# Shaping a minibinder for a Pirellulaceae transcriptional regulator

The target, a transcriptional regulator from Pirellulaceae, or possibly one domain of it: MSVATLSPAASTASFAPASETFARAHGRVCQRANTKWSPAKVLRTAMADSDRFVVQLDYVDSKGKRTRRTVSPIRFGAADRFLGLCLCREEPRQFHLSRCSNFQLLDADDVIMPVEMVELD

The starting minibinder, 77 residues long: DRFNSSDARQMLRVLARWFRARLRRAGKSPQAAERILRRIIRMLERIMRFMGDSPEAIEEARKLLKKLLKALRKRRR

Modelled complex:
């Protein structure tokens, strides 16, 4: 059972065969999630284990502005929404799933506050 | 979608995790630790506001939290 490296990119392109030594269990889960899991599964995993995981995602607000955010998801709400703590804004927020993309599961221990919210084009 | 006490409890658990982790990492810098504590208080205030608490209730909670943190710092002596 090979484990991909804990590369900083942690994207689908970061999958690597067993060229690295054993990674911690959190790193292995994040590597697998970032290559194979649906957005819903990424969110559910972070909701169920908020001590271990957070989620990074691109978000388009109602004005059309795109940002990359780090979020601790709390629960799903009505059909297209979930409640989360936006760590970039340091506040709770309802997120519209249809406005989210590029989900990435992160090890919570790797997140250093304050967290930058990166404006995207 | 309305928020309830279960939502608030979950958000506070998440904040407690960040509070402990961040203070551990900043333990050698009093300035960094103070900054983190002020951010946690601010996040708690925002959660209360999100839950619909009144400005007066938020101010009272903020005052109490600041007093408790000050007392805990002094008991280190």
């Amino acid at each position: 059972m090979s484990v991909a490296t804990l590369s900083p990119a942690a994207s689908t392109a970061s999958f690597a065969p067993a060229s690295e030594t054993f990674a911690r269990a959190h790193g292995r889960v994040c590597q697998r999630a970032n290559t194979k899991w649906s957005p819903a599964k990424v969110l559910r995993t972070a909701m169920a284990d908020s001590d271990r995981f957070v989620v990074q995602l691109d978000y388009v607000d109602s004005k059309g502005k795109r940002t990359r955010r780090t979020v601790s998801p709390i629960r799903f709400g009505a059909a297209d929404r979930f409640l989360g703590l936006c760590l970039c804004r340091e506040e709770p927020r309802q997120f519209h799933l249809s406005r989210c993309s590029n989900f990435q599961l992160l090890d919570a221990d790797d997140v250093i506050m304050p967290v930058e919210m990166v404006e995207l084009d | 979608d309305r928020f309830n006490s279960s939502d608030a409890r979950q958000m506070l658990r998440v904040l407690a995790r960040w509070f402990r982790a961040r203070l551990r990492r900043a333990g050698k810098s009093p300035q960094a630790a103070e900054r983190i504590l002020r951010r946690i208080i601010r996040m708690l205030e925002r959660i209360m506001r999100f839950m619909g608490d009144s400005p007066e209730a938020i101010e009272e909670a903020r005052k109490l939290l600041k007093k408790l943190l000050k007392a805990l710092r002094k008991r280190r002596r």

The site combines hydrophobic strand residues (I74, L83, L85, P92) with hydrophobic loop residues (L87, V111, I112, M113), bordered by the charged D51, R75, E90 and D109. The binder meets it with two helices and an N-terminal loop. All structures and outcomes here are computed, and nothing has been measured.

Mutations are always in the binder. Each variant is built on the baseline, the best design so far, and compared with it.

## 1. R25N and F50W

Q: What happens with R25N in helix 1 and F50W in helix 2?

A: The prediction is essentially unchanged, so the starting design remains the baseline. N25 gives up arginine's contacts with target D109 and I112, while W50 rests against target P92 as phenylalanine does. The changes may be harmless or may offset each other.

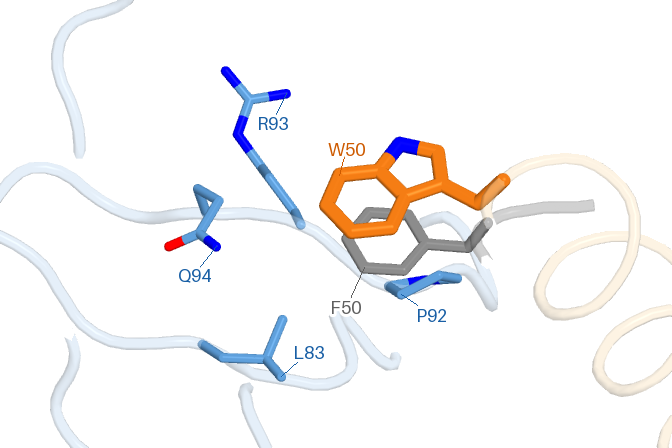
F50W near target L83, P92, R93 and Q94, with the old side chain gray, the new one orange and target residues blue. Here and below, any dashes link polar atoms that lie close in one sampled model; the discussion ignores those that don't recur across predictions.

## 2. V14Y, W18Y and F50D

Q: How do V14Y, W18Y and F50D fare?

A: This variant is predicted to bind worse. Y14 reaches beyond target L85 to S50 and S72, but Y18 loses target L87 and D50 only grazes P92. A carboxylate is probably a poor partner for proline's nonpolar ring.

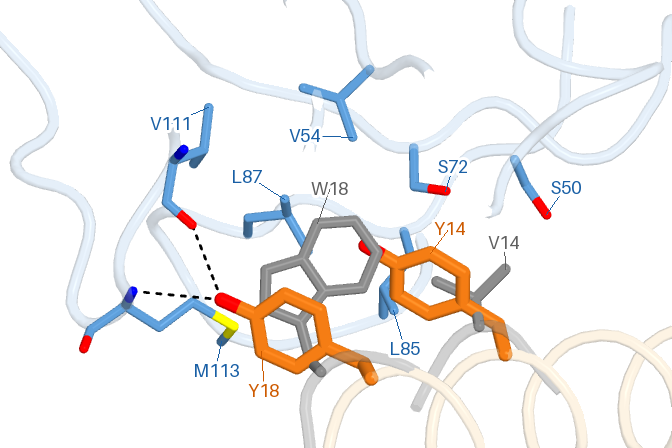
W18Y and V14Y among target S50, S72, L85, L87 and M113.

## 3. R13H, W18H and R25D

Q: What follows from R13H, W18H and R25D, all in helix 1?

A: The modelled interface improves, and this becomes the baseline. H13 hydrogen-bonds to target D51, where arginine had no lasting partner, and H18 keeps tryptophan's contacts with target L87 and M113. The new bond may help outweigh the losses: D25 releases target D109 and I112, and binder R42 loses its salt bridge to E90.

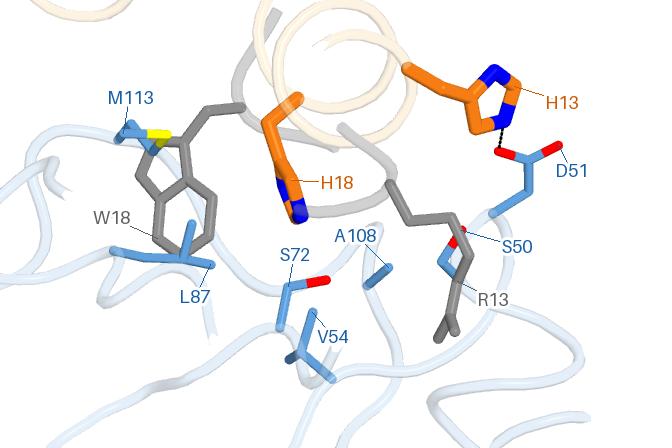
W18H and R13H near target D51, L87 and M113, with the old binder laid onto the new pose.

## 4. R39L and F50M

Q: What do R39L and F50M do in helix 2?

A: The variant comes out far behind in the prediction. L39 loses both the salt bridge to target E90 and the contact with P114. F50 in this baseline spans target L83, P92 and R93, whereas M50 reaches only P92, suggesting that a flat ring covers this patch better.

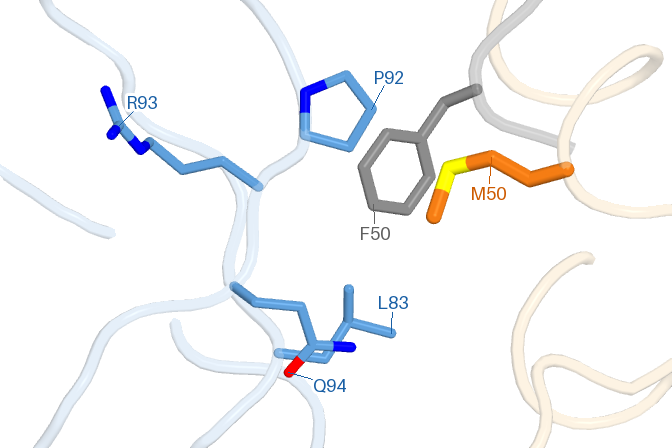
F50M beside target L83, P92, R93 and Q94.

## 5. V14A, A21L and R22H

Q: Where do V14A, A21L and R22H leave the design?

A: The predicted effect is negative. L21 gains contact with target D109, and H22 preserves the hydrogen bond to the backbone of target M113. Alanine at 14, however, only skims target L85, so removing valine's branches may leave that spot underfilled.

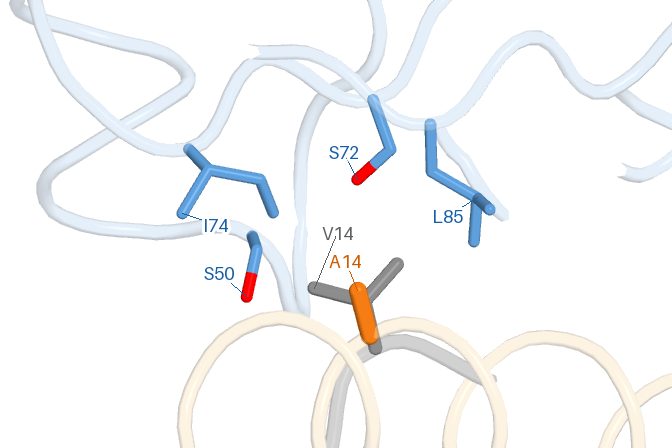
V14A facing target S50, S72, I74 and L85.

## 6. Q10K and R35E

Q: What comes of the charge changes Q10K and R35E?

A: The pair is favored by the calculation and is carried forward. K10 lies against target I74 just as glutamine does, and position 35 has no stable target contact before or after. Binder H13 settles against target D51, but the contacts offer little further explanation.

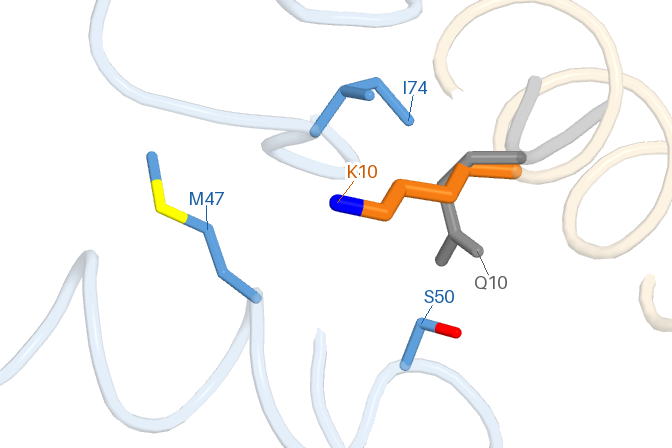
Q10K alongside target M47, S50 and I74.

## 7. F3R and R17K

Q: How does the design respond to F3R in the loop and R17K in helix 1?

A: It is predicted to bind worse. K17 reproduces arginine's contacts with target D51, A108 and D109. The likelier cause is R3, which abandons target L83 and Q94 and puts a positive charge next to target R75.

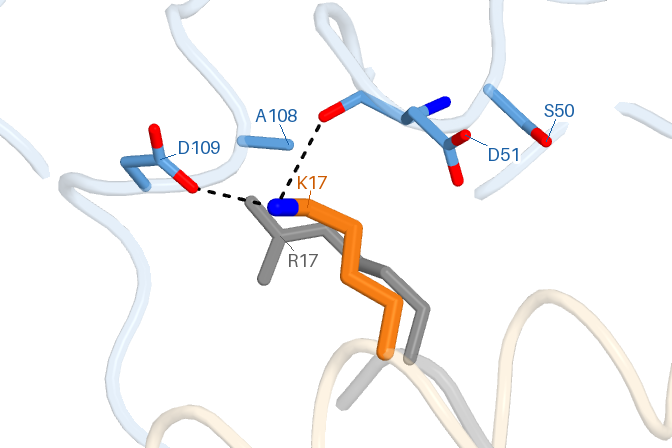
R17K with target S50, D51, A108 and D109.

## 8. A21I, R46N and I47V

Q: What is the effect of A21I, R46N and I47V?

A: The modelled interface deteriorates sharply. I21 merely brushes target A108, D109 and I112. N46 keeps a hydrogen bond to the target backbone at E90 but loses the one at R89. V47 still meets target P92 but falls short of L85, which may loosen the hydrophobic center.

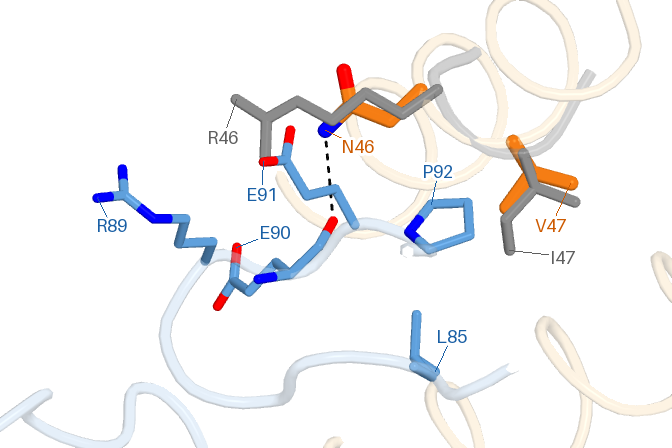
R46N and I47V opposite target L85, R89, E90, E91 and P92.

## 9. R2D, H18I and F50M

Q: What about R2D, H18I and F50M together?

A: They are disfavored by the calculation. D2 retains its backbone hydrogen bond to target R75, and I18 still touches L87 and M113. M50 loses target R93, while binder R22 and M43 both let go of target M113, so the cost may be spread across the interface.

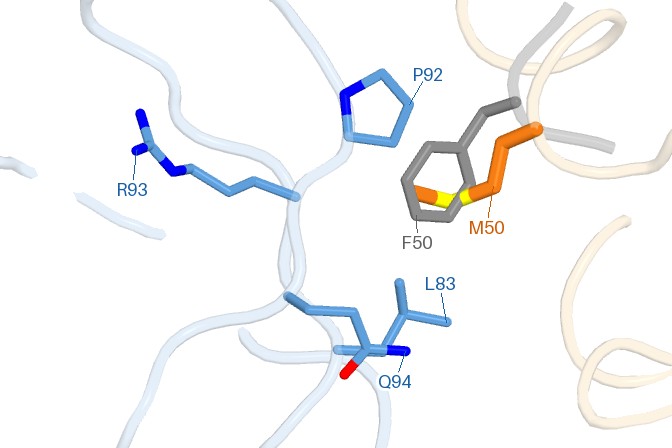
F50M next to target L83, P92, R93 and Q94.

## 10. R39S, M43I and E45K

Q: How does helix 2 take R39S, M43I and E45K?

A: The variant comes out ahead in the prediction and becomes the baseline. Local contacts do not explain why: S39 loses the salt bridge to target E90, I43 keeps E90 but loses L85 and M113, and position 45 stays off the interface. The benefit may be indirect, as binder M11 gains target L83 and binder H18 gains V111 and I112.

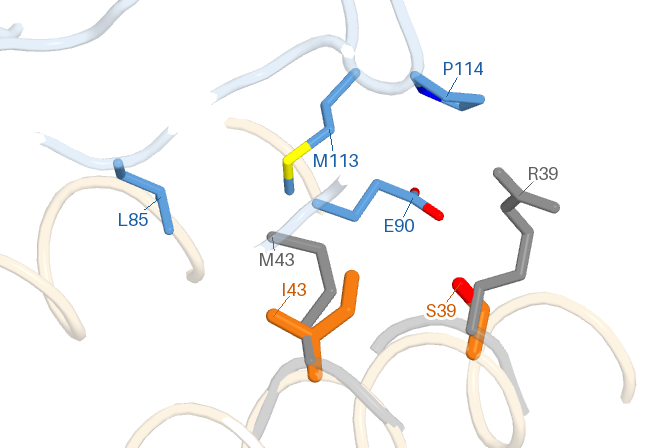
M43I and R39S near target L85, E90, M113 and P114.

## 11. F3Q and F50L

Q: What happens when F3Q and F50L replace two aromatic rings?

A: The design is predicted to bind worse. Position 3 shifts from target L83 to R75, and L50 keeps P92 but loses L83 and R93. Binder M11 also leaves target L83, so uncovering that leucine may outweigh the salt bridge that binder R17 regains with D109.

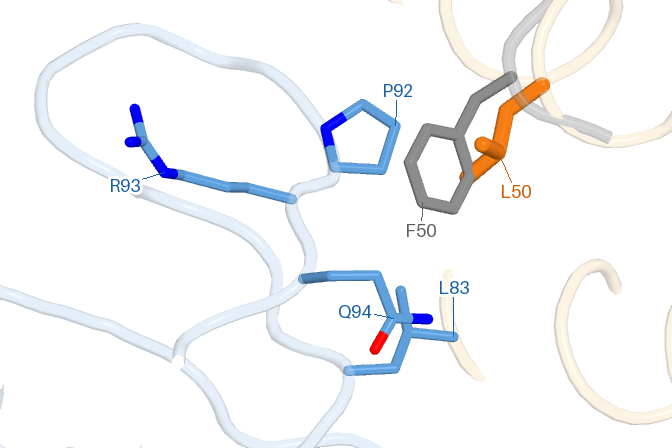
F50L with target L83, P92, R93 and Q94.

## 12. K10R, R17H and I47L

Q: How do K10R, R17H and I47L compare with the baseline?

A: They come out behind in the prediction. R10 adds a hydrogen bond to the backbone of target I74, and H17 bonds to the target backbone at D51 instead of A108. L47 hardly reaches target P92, and binder H18 loses V111 and I112. Poorer hydrophobic packing is a plausible cause.

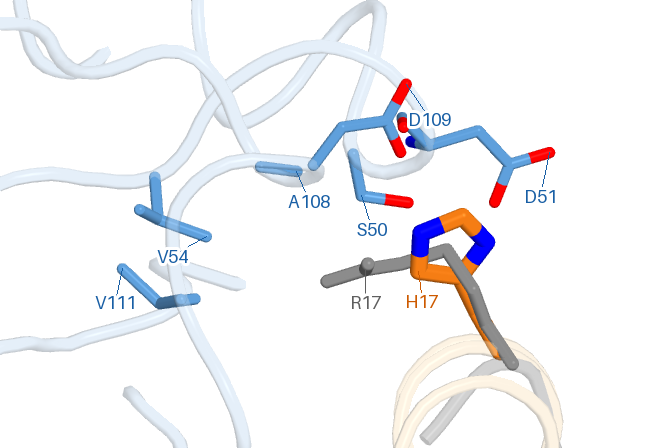
R17H among target D51, A108, D109 and V111.

## 13. A21I and F50Y

Q: What results from enlarging two side chains with A21I and F50Y?

A: The predicted effect is strongly negative. A21 sits against target I112 in this baseline, whereas I21 makes only glancing contacts. Y50 retains target P92 but loses L83 and R93. Either the bulk at 21 or the added hydroxyl at 50 could disturb the fit.

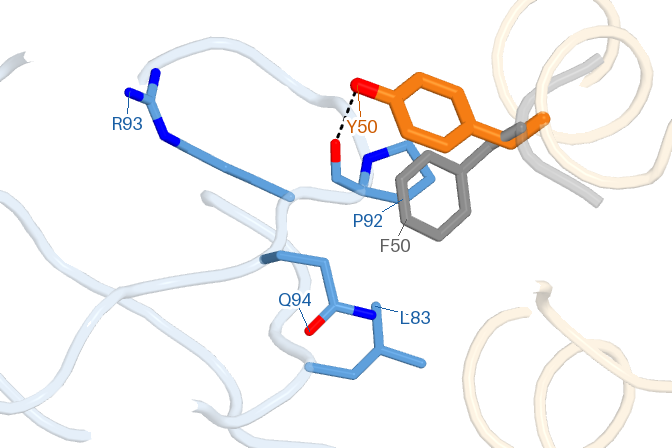
F50Y beside target L83, P92, R93 and Q94.

## 14. H18F, I47V and F50Y

Q: And if F50Y is combined with H18F and I47V?

A: This variant is predicted to bind far worse. F18 trades target I112 for V54 and cannot make histidine's hydrogen bond to the M113 backbone. V47 keeps target P92, and Y50 bonds to that proline's backbone but again loses L83 and R93. Both ring changes may contribute.

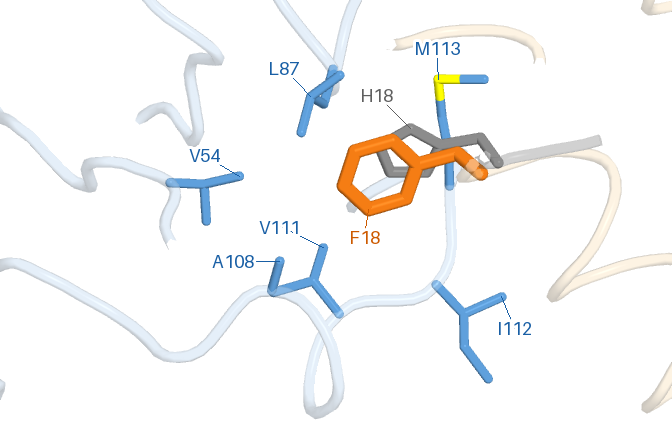
H18F amid target V54, L87, V111, I112 and M113.

## 15. I43N and R46Y

Q: What do I43N and R46Y bring to helix 2?

A: The modelled interface deteriorates greatly. N43 replaces packing against target E90 with a hydrogen bond to its backbone. Y46 leans on target P92, giving up arginine's bonds to the R89 and E90 backbone. This stretch seems to suit a nonpolar residue at 43 and a flexible hydrogen-bond donor at 46.

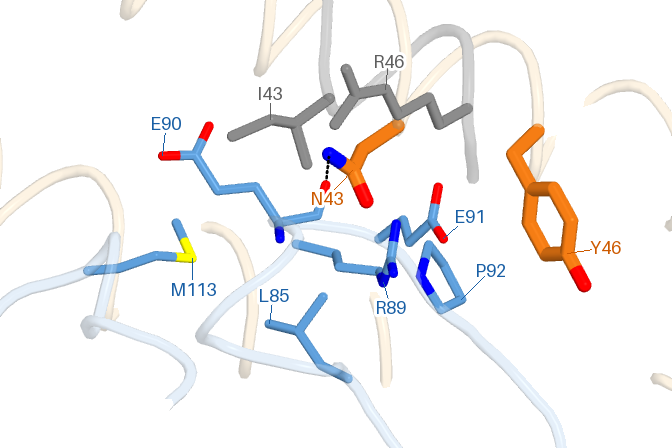
I43N and R46Y facing target L85, R89, E90 and P92.

## 16. D7L and F50L

Q: How do two new leucines, D7L and F50L, perform?

A: They are heavily disfavored by the calculation. The binder adopts a different pose, in which neither leucine holds a stable target contact. D7's salt bridge to target R75 is gone, as is its contact with L83. Since F50L brings no such shift in variant 11, D7 may help set the orientation.

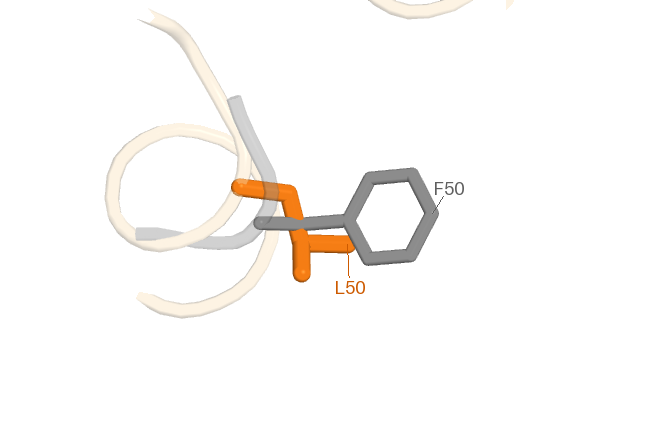
F50L with the old binder laid onto the new pose and no target residue near enough to draw.

## 17. R17L and F50I

Q: Where do R17L and F50I lead?

A: The pair falls far behind in the prediction. L17 still touches target D51 but cannot hydrogen-bond to the A108 backbone. I50 retains only target P92, and binder M11, H13 and V14 also shed contacts. Hydrophobicity alone appears insufficient at these positions.

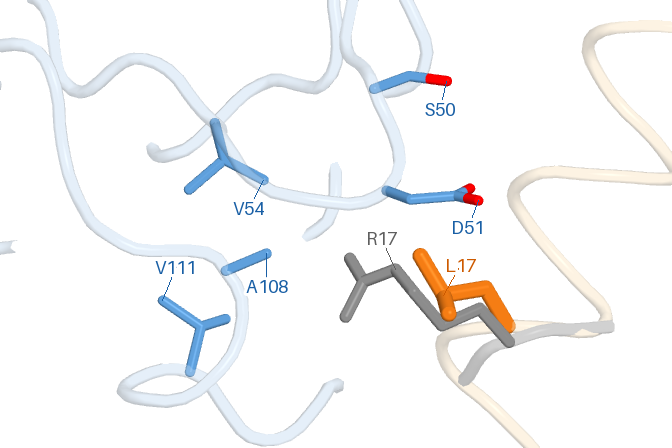
R17L near target S50, D51, V54, A108 and V111.

## 18. R22Y, A32K and R46N

Q: What is the outcome of R22Y, A32K and R46N?

A: The variant is predicted to bind better, and all three mutations join the baseline. Y22 leaves target I112, which K32 only grazes. N46 loses the backbone bond to target R89, keeps the one to E90 and touches E91. The gain may come from binder R17, which recovers its salt bridge to target D109 and its bond to the D51 backbone. R46N also appears in variant 8, so that result may owe more to A21I or I47V.

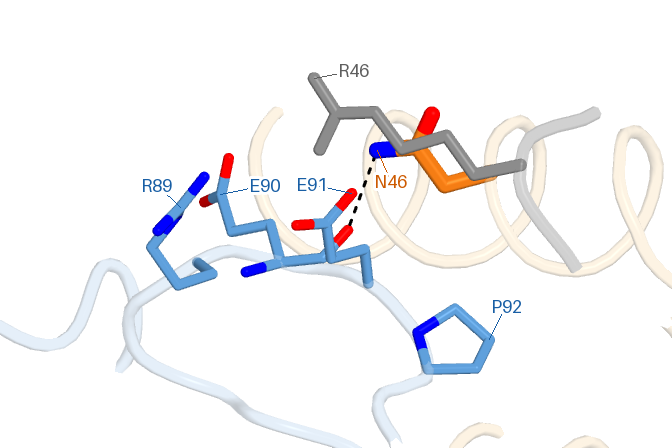
R46N alongside target R89, E90, E91 and P92.

## 19. M11S, H13R and R42F

Q: What do M11S, H13R and R42F change?

A: The predicted effect is large and negative, and the baseline stands. M11 spans target I74, L83 and P92, whereas serine scarcely reaches I74. R13 loses the hydrogen bond to target D51, and F42 loses the salt bridge to E90. Any of these losses could contribute.

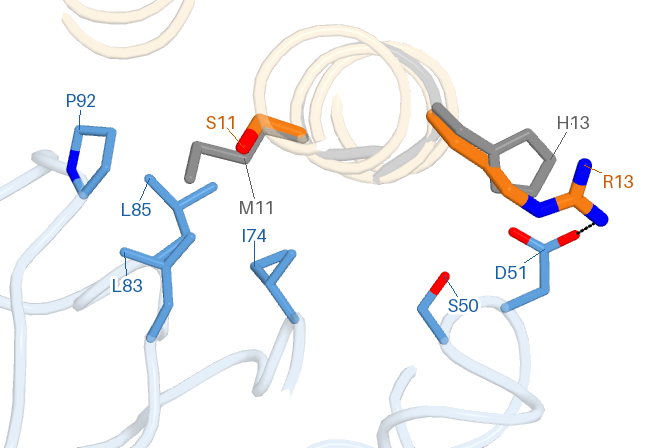
M11S and H13R with target D51, I74, L83 and P92.

## The resulting design

Variant 18 is the best overall and is predicted to bind far better than the start, with a confidently modelled interface. It carries Q10K, R13H, W18H, R22Y, R25D, A32K, R35E, R39S, M43I, E45K and R46N.

Its sequence: DRFNSSDARKMLHVLARHFRAYLRDAGKSPQKAEEILRSIIRILKNIMRFMGDSPEAIEEARKLLKKLLKALRKRRR

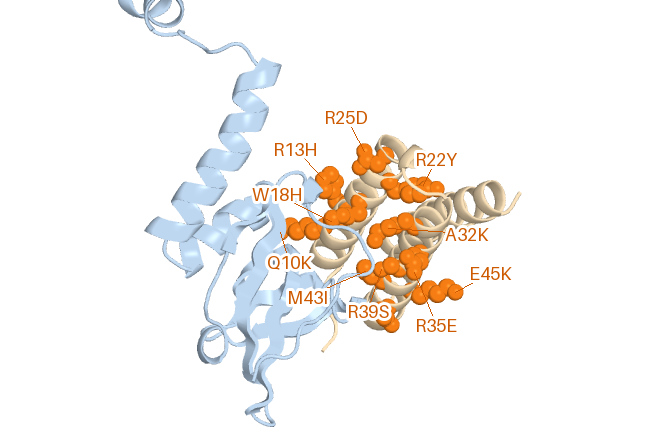
The whole final complex, with the target pale blue, the binder pale orange and side chains that differ from the start as orange spheres.

## What this target wants from a binder

Every variant changes several residues, so preferences at single positions are inferences.

The predictions favor a closely fitted hydrophobic center, with binder M11, V14, I43 and I47 covering target I74, L83, L85, P92 and M113. They also favor keeping F3 and F50, although F50 is not among the final model's steady contacts. Tryptophan at 50 appears tolerated, while every variant with aspartate, methionine, leucine, isoleucine or tyrosine there falls behind.

Around this center, the predictions favor matched polar partners: binder D7 for target R75, H13 and R20 for D51, R17 and R24 for D109, and S39, R42 and N46 for E90. At binder position 18 they favor histidine, a compact ring that can both rest against the target's M113 loop and hydrogen-bond to it.

The changes to avoid, by the same predictions, are shrinking or making polar the central side chains, adding bulk at 14 or 21, replacing D7 or R17, and placing a positive charge beside target R75.